Biochemist: How does an antibody grip a site where hydrophobic side chains and exposed backbone lie beside acidic helices?

Structural biologist: It has to cover the nonpolar surface while compensating polar groups for the water they lose. That is the problem on this TIGR03792 family protein from the Terrabacteria group. All structures and binding outcomes here are computed, not measured.

Biochemist: The target sequence is: MSDGFRYTSDERLPVEVLVFDVAPEHVAEFLTVDHEVWTLGEAFIDGADHIPFLSKEVWLDDAHPGRITLTFVWESLDSWQQVGETTLQEALQARFDERFTHPVTLVRAYHEDSNYGIHRWSRFERTD

The starting Fv, numbered sequentially along each chain, is: VH: EVQLVESGGGLVQPGGSLRLSCAASGFTFSSKSMVWVRQAPGKGLEWVAFITSGEGSTYYADTMKGRFTISRDNSKNTLYLQMNSLRAEDTAVYYCTRVKKFDNVFEVWGQGTLVTVSS VL: DIQMTQSPSSLSASVGDRVTITCSASSSIESVYWYQQKPGKSPKPWIYRIGSLASGVPSRFSGSGSGTDFTLTISSLQPEDFATYYCQHSTYVSWTFGQGTKVEIK

This is the structural model for those sequences.
């Protein structure tokens, strides 16, 4: 019988967290372009049979209206590296740059590096 | 090859005006944000004016006090800086630069053009 | 506005020396960038995001730091390293440079 939750632990799933600053009046446009270019472009790669990340979340901070946090949980290191291929990344960047013409800065990035990274150890999730 | 080439510098008297141009090649100019950066002789670097990609929103360093206007003509791949009410302290080499989005680093620099404001 | 203060303003060193340049921010910042400028030339990007070397930058260069204090280090100074180095911080609409550190041959 389900207790209305799912708990998984002892995971080592790659995590990526990106924090951006933009002027507050440009947040809605950033979110739209991020979804249409980056989220969909990374989710639906030509020749792939499934989405390479388990989740992408976008967080907004009411105390810092122009601050946007993107979080990813990737399926595997291999999936993250496949998405990271230079040709795909350059194409997505060019499309983003063309559509989002406002000032933006990346203020923080957490992701896998050459030897270490952050990873998801566990998740408790309500299922009902 | 990516290139930025400034022109329009020269000698001008205090109170005068000058228009700098920057010819861009080797990349999609309209998709890039651009900045004018200046360096007085023997001194450090100072940003002057910033224009975003596309038709461009404009931003200025506080020290310019409304005397300078940045603009772009994407059909000609050219960046401009209109400088009015020039003062001796505006004497500097003016660099055209391309901004790398997100890092906001000046990834490409021209050779610079010298503006001398002197009686 | 954030102020960036470099020290020293100049230094003399011999080939093979270890050189450290510091950059201090007036309040806590997330990242700094470094440029190298040789006389008569425009600046070049040198170090990205505290410690990521630009393409073609020799591995004897390194960057580190956090909070308000950041460093550029040359582990074994070479003749081609004599230049002025600038640190930089930016927001999405503004840039601040340190005053520069001139590295000269002793």
């Amino acid at each position: 019988m389900s207790d209305g939750f799912r708990y998984t632990s002892d995971e080592r799933l790659p995590v990526e967290v990106l924090v951006f600053d933009v002027a507050p009046e440009h947040v809605a446009e950033f979110l739209t372009v991020d979804h249409e270019v980056w989220t969909l472009g990374e989710a639906f790669i030509d020749g792939a049979d499934h989405i390479p990340f388990l989740s992408k979340e976008v967080w907004l901070d009411d105390a810092h209206p122009g601050r946007i946090t993107l979080t990813f949980v990737w399926e595997s290191l291999d999936s993250w590296q496949q998405v990271g291929e230079t040709t795909l990344q350059e194409a997505l960047q060019a499309r983003f740059d063309e559509r989002f013409t406002h000032p933006v800065t990346l203020v923080r990035a957490y992701h896998e590096d050459s030897n270490y990274g952050i990873h998801r150890w566990s998740r408790f999730e309500r299922t009902d | 090859e990516v290139q930025l080439v400034e022109s329009g510098g020269g000698l001008v008297q205090p109170g005068g005006s000058l228009r700098l141009s920057c010819a861009a090649s080797g990349f999609t100019f309209s998709s890039k944000s651009m900045v004018w950066v200046r360096q007085a002789p023997g001194k450090g670097l100072e940003w002057v004016a910033f224009i975003t990609s596309g038709e461009g929103s404009t931003y200025y360093a506080d020290t310019m006090k409304g005397r300078f206007t940045i603009s772009r003509d994407n059909s000609k791949n050219t960046l401009y800086l209109q400088m009015n009410s020039l003062r001796a302290e505006d004497t500097a080499v003016y660099y055209c630069t391309r901004v790398k989005k997100f890092d906001n680093v000046f990834e490409v620099w021209g050779q610079g053009t010298l503006v001398t404001v002197s009686s | 506005d954030i102020q960036m203060t470099q020290s020293p303003s100049s230094l003399s060193a011999s080939v093979g020396d270890r050189v450290t340049i510091t950059c201090s921010a007036s309040s806590s910042i997330e990242s700094v960038y470094w440029y190298q400028q040789k006389p008569g030339k425009s600046p070049k990007p040198w170090i990205y995001r505290i410690g990521s070397l630009a393409s073609g930058v020799p591995s004897r260069f390194s960057g580190s730091g956090s909070g308000t204090d950041f460093t550029l280090t040359i582990s074994s100074l070479q003749p081609e390293d004599f230049a002025t180095y600038y640190c930089q911080h930016s927001t999405y609409v503004s840039w601040t440079f340190g005053q520069g550190t001139k590295v000269e041959i002793k």

Let's label binder residues heavy or light, and call the best design so far the parent. What does heavy Y59M do?

Structural biologist: Predicted binding is sharply reduced. The CDR-H2 tyrosine rests against target loop residue P103, and the mutant cannot be placed reliably. Aromatic rings stack well on proline, which a flexible methionine probably cannot reproduce.

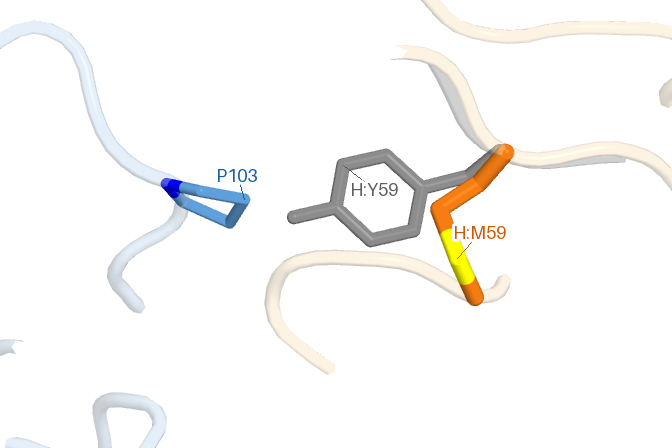
Heavy Y59M overlaid on the parent's pose near target P103, with the old side chain gray, the new one orange and the target blue. Throughout, dashed lines are the polar contacts of just the one model drawn; the text follows the consensus of the predictions, so the two can differ.

Biochemist: And heavy S31I, in CDR-H1?

Structural biologist: Predicted binding is improved. Serine only grazes target D97, whereas isoleucine lies against both D97 and E98 on the helix. Even acidic residues have nonpolar carbons, and covering them may explain the gain. This mutant becomes the parent.

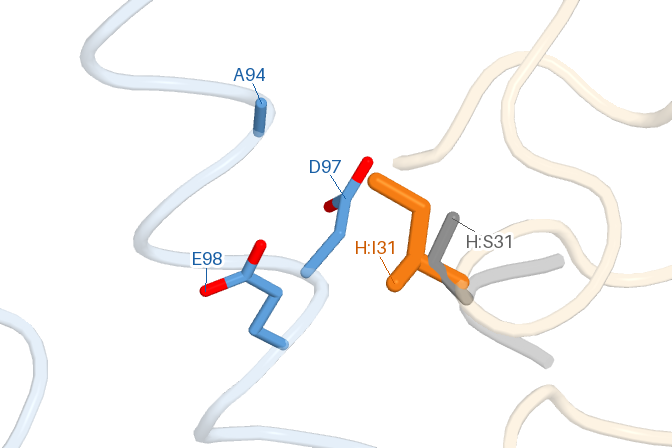
Heavy S31I beside target A94, D97 and E98.

Biochemist: What about heavy Y59V with heavy F102V?

Structural biologist: The pair greatly reduces predicted binding and leaves no dependable pose. In the parent, heavy F102 of CDR-H3 nestles among target F20, Q93, F96 and V104, while its backbone hydrogen-bonds to target T105 and L106. Valine is presumably too short to fill that space, or to replace tyrosine on target P103, but the two effects cannot be separated.

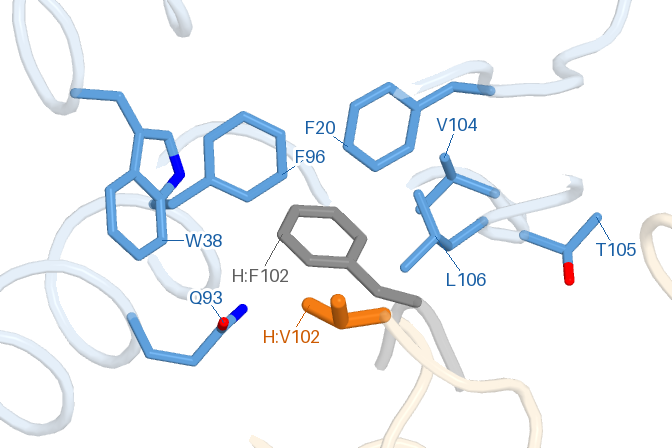
Heavy F102V overlaid on the parent's pose, near target F20, Q93, F96 and V104.

Biochemist: How does heavy F102L with light V93L fare?

Structural biologist: Again predicted binding is strongly reduced, with no trustworthy placement. Leucine is hydrophobic but lacks the flat ring that seems to suit the target's phenylalanines. Light V93 in CDR-L3 contacts target P103, so enlarging it could also contribute.

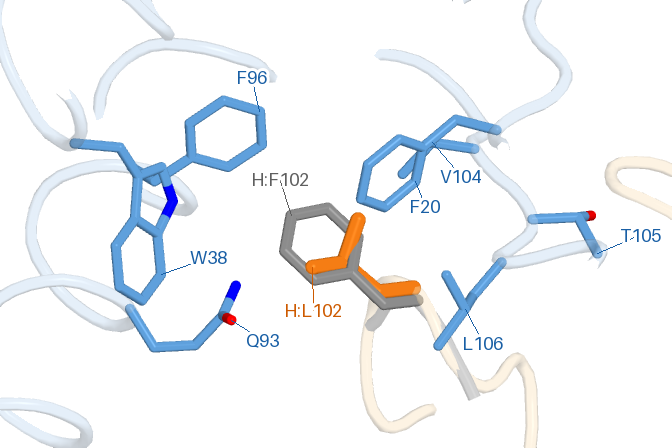
Heavy F102L among target F20, W38, F96 and V104.

Biochemist: Take heavy S33H together with light Y92L.

Structural biologist: They improve predicted binding, and both are kept. The CDR-H1 serine has no consistent partner, but histidine reaches the backbone of target H102 to form a hydrogen bond. In CDR-L3, leucine retains tyrosine's contacts with target V22, P103 and V104, giving up D21, A23 and T105.

Nearby, light E30 gains a salt bridge to target R67, heavy N104 shifts its hydrogen bond from the target V104 backbone to T105, and heavy F102 loses its bond to T105. This mutant alone cannot apportion the credit.

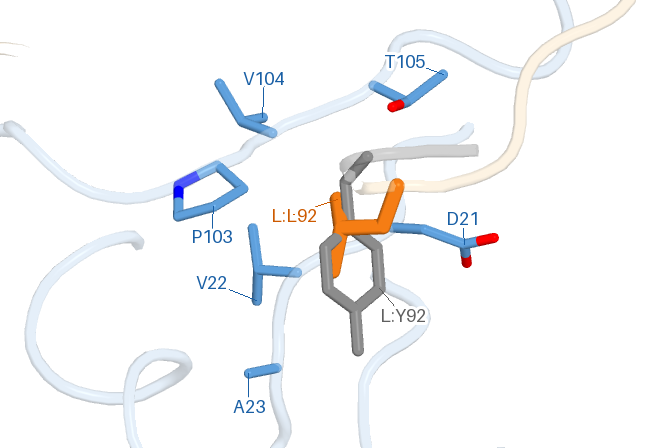
Light Y92L beside target D21 to A23 and P103 to T105.

Biochemist: What happens with light S31N plus the reversion light L92Y?

Structural biologist: Predicted binding is essentially unchanged. In CDR-L1, asparagine hydrogen-bonds to the backbone of target V107, a residue serine only brushes. Tyrosine regains its wider footprint, but the bridge from light E30 to target R67 and the bond from heavy N104 to target T105 disappear. Gains and losses may cancel, and the parent stays.

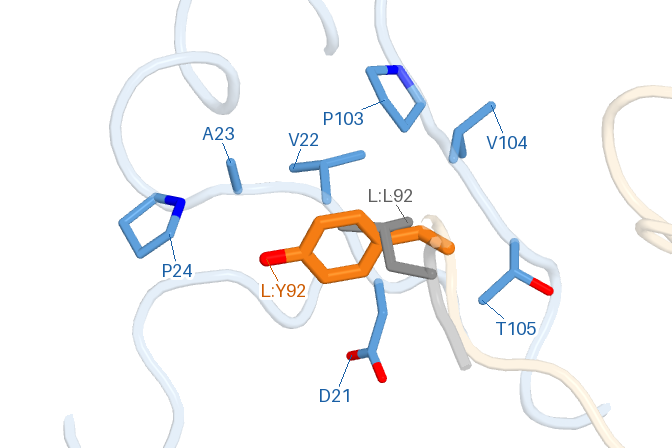
Light L92Y near target D21 to P24 and P103 to T105.

Biochemist: And heavy V99L?

Structural biologist: It leaves predicted binding about the same and is not adopted. Neither side chain at this CDR-H3 position makes lasting contact with the target.

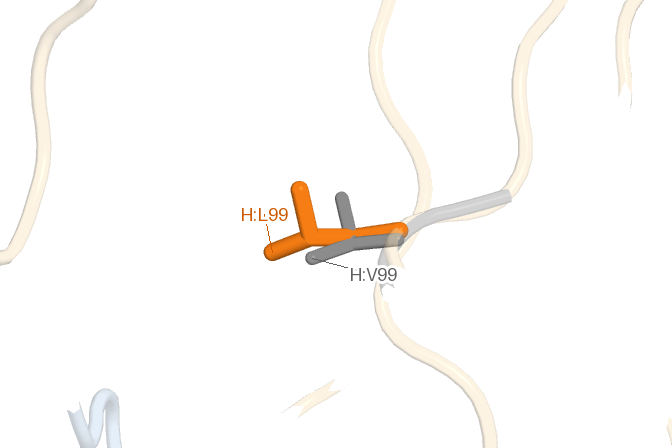
Heavy V99L, with no target residue close enough to draw.

Biochemist: What about heavy N104I, in the same loop?

Structural biologist: Predicted binding is greatly reduced, and the pose becomes uncertain. The parent's asparagine hydrogen-bonds to T105 on a target strand. Isoleucine's side chain cannot, and its branched shape might also distort the loop.

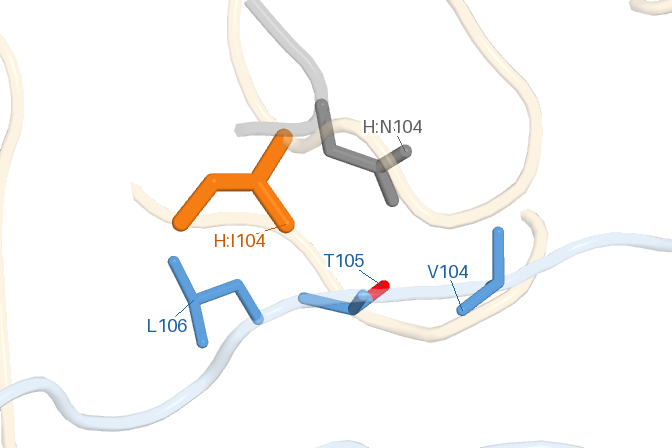
Heavy N104I overlaid on the parent's pose beside target V104, T105 and L106.

Biochemist: How does heavy I31R compare?

Structural biologist: It markedly reduces predicted binding. Arginine might seem a natural partner for target D97 and E98, where isoleucine sits, yet no convincing complex emerges. Perhaps a compact fit matters more here than opposite charge.

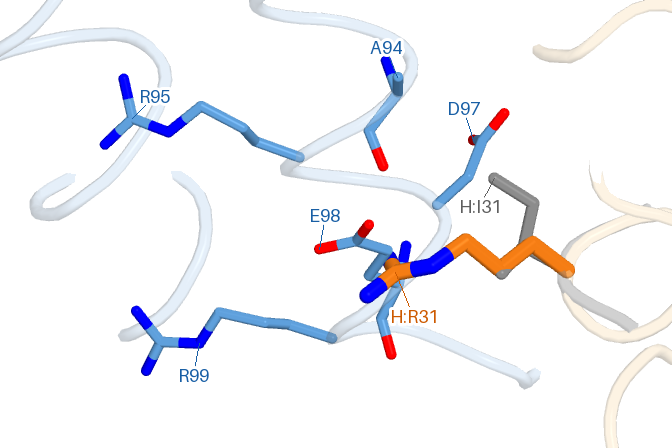
Heavy I31R overlaid on the parent's pose near target R95, D97, E98 and R99.

Biochemist: And light V93N?

Structural biologist: Predicted binding is roughly unchanged, so valine stays. Asparagine loses the contact with target P103, which suggests that this particular contact contributes little.

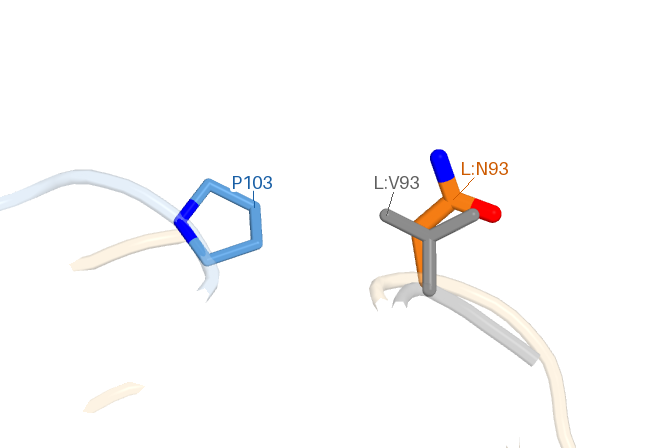
Light V93N beside target P103.

Biochemist: Suppose we combine two reversions, heavy I31S and light L92Y.

Structural biologist: There is little change in predicted binding, and the parent stands. Serine now manages to contact target D97 and E98, tyrosine spreads out again, and heavy H33 leans on target H102. This mutant differs from the start only by heavy S33H, yet matches the parent, so the histidine appears valuable by itself.

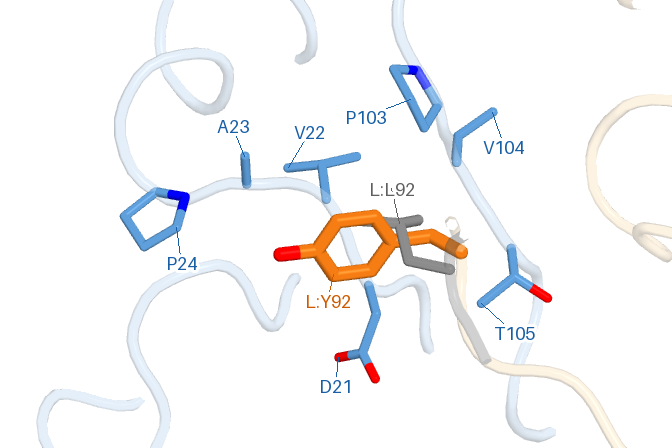
Light L92Y with target D21 to P24 and P103 to T105.

Biochemist: What does heavy S53K do in CDR-H2?

Structural biologist: Predicted binding is severely reduced, with no reliable bound arrangement. The parent's serine hydrogen-bonds to the backbone of target T101. Lysine is probably too long for such a close approach.

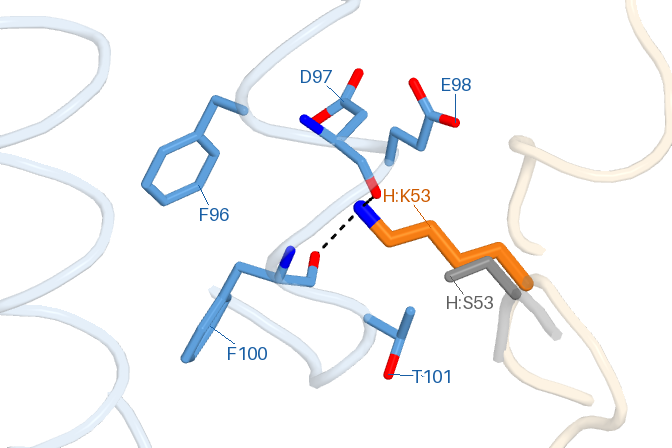
Heavy S53K near target D97, F100 and T101.

Biochemist: And light S31N alone?

Structural biologist: Predicted binding is improved, making this the parent. A glancing contact again becomes a hydrogen bond to the target V107 backbone, plausibly because the amide reaches farther than serine's hydroxyl. This time the bridge to target R67 survives. Comparison with the earlier pair suggests that leucine at light 92 suits this asparagine better than tyrosine does.

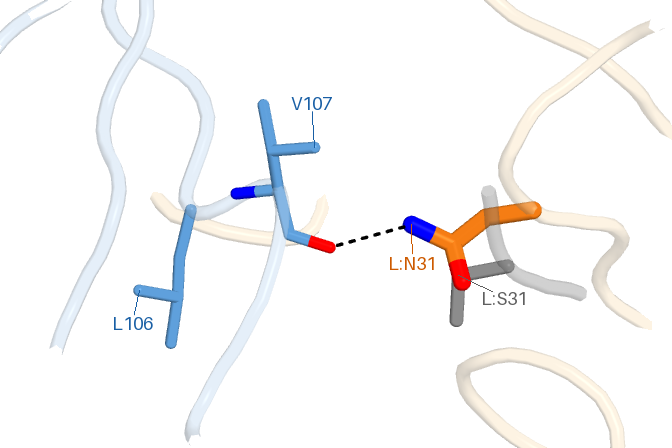
Light S31N beside target L106 and V107.

Biochemist: What about light T91A with light L92P?

Structural biologist: Together they reduce predicted binding substantially. Light 91 only skims target T105 either way, but proline gives up leucine's packing against target D21, V22, P103 and V104 for marginal contacts. The bridge to target R67 also goes. Proline may reshape CDR-L3, although neither mutation is isolated.

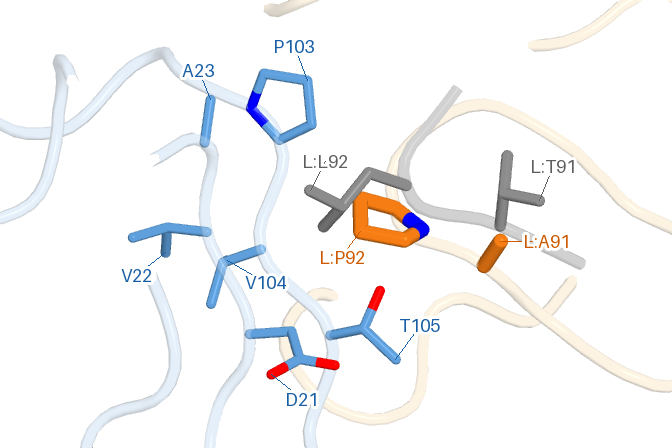
Light T91A and L92P near target D21 to A23 and P103 to T105.

Biochemist: And heavy V99L with light S52N?

Structural biologist: This pair improves predicted binding, and both are retained. Heavy L99 still has no steady target partner. In CDR-L2, asparagine faintly touches target E112 and D113, where serine grazes only D113, and heavy N104 loses its bond to target T105. These contacts do not explain the gain. Heavy V99L is neutral in an earlier parent, but light S52N is never examined alone.

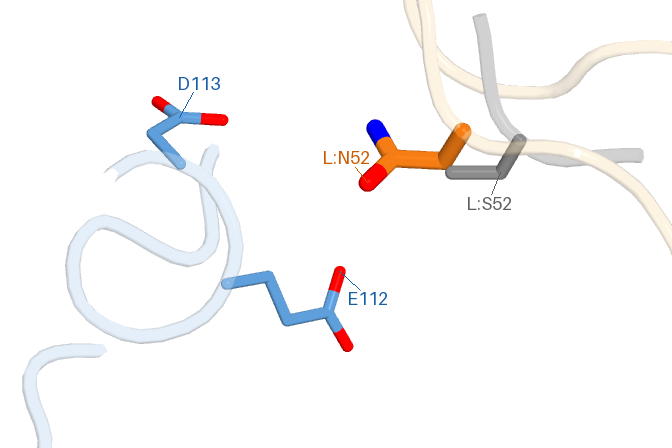
Light S52N near target E112 and D113.

Biochemist: Which design ranks best overall?

Structural biologist: That one, with predicted binding greatly improved over the start. It carries heavy S31I, S33H and V99L, and light S31N, S52N and Y92L: VH: EVQLVESGGGLVQPGGSLRLSCAASGFTFSIKHMVWVRQAPGKGLEWVAFITSGEGSTYYADTMKGRFTISRDNSKNTLYLQMNSLRAEDTAVYYCTRLKKFDNVFEVWGQGTLVTVSS VL: DIQMTQSPSSLSASVGDRVTITCSASSSIENVYWYQQKPGKSPKPWIYRIGNLASGVPSRFSGSGSGTDFTLTISSLQPEDFATYYCQHSTLVSWTFGQGTKVEIK

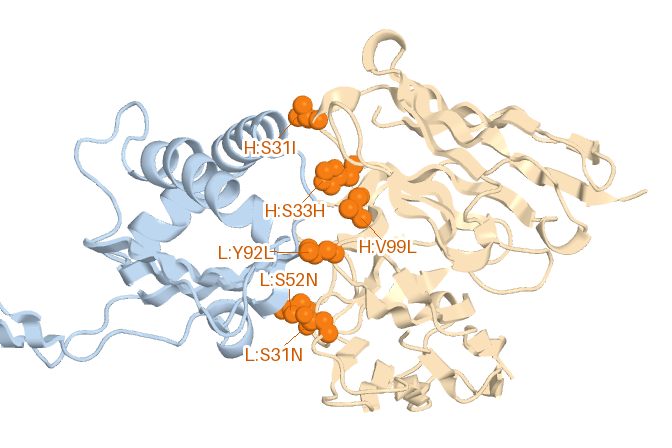
The final complex, with the target pale blue, the binder pale orange and side chains that differ from the start as orange spheres.

Biochemist: So what does this target want from a binder?

Structural biologist: The predictions favor aromatic rings at heavy 59, against target P103, and probably at heavy 102, against target F20, F96 and V104. Isoleucine at heavy 31 and leucine at light 92 extend the packing, though serine and tyrosine are tolerated. Heavy H33 and light N31 supply hydrogen bonds to exposed target backbone. Modelled salt bridges, not probed by mutation, join heavy K32 and K101 to target D97, light E30 to target R67, and light R49 to target E112.

The predictions favor keeping serine at heavy 53 and asparagine at heavy 104. They argue against trading those rings for aliphatic side chains, against long cations at heavy 31 or 53, and probably against proline at light 92.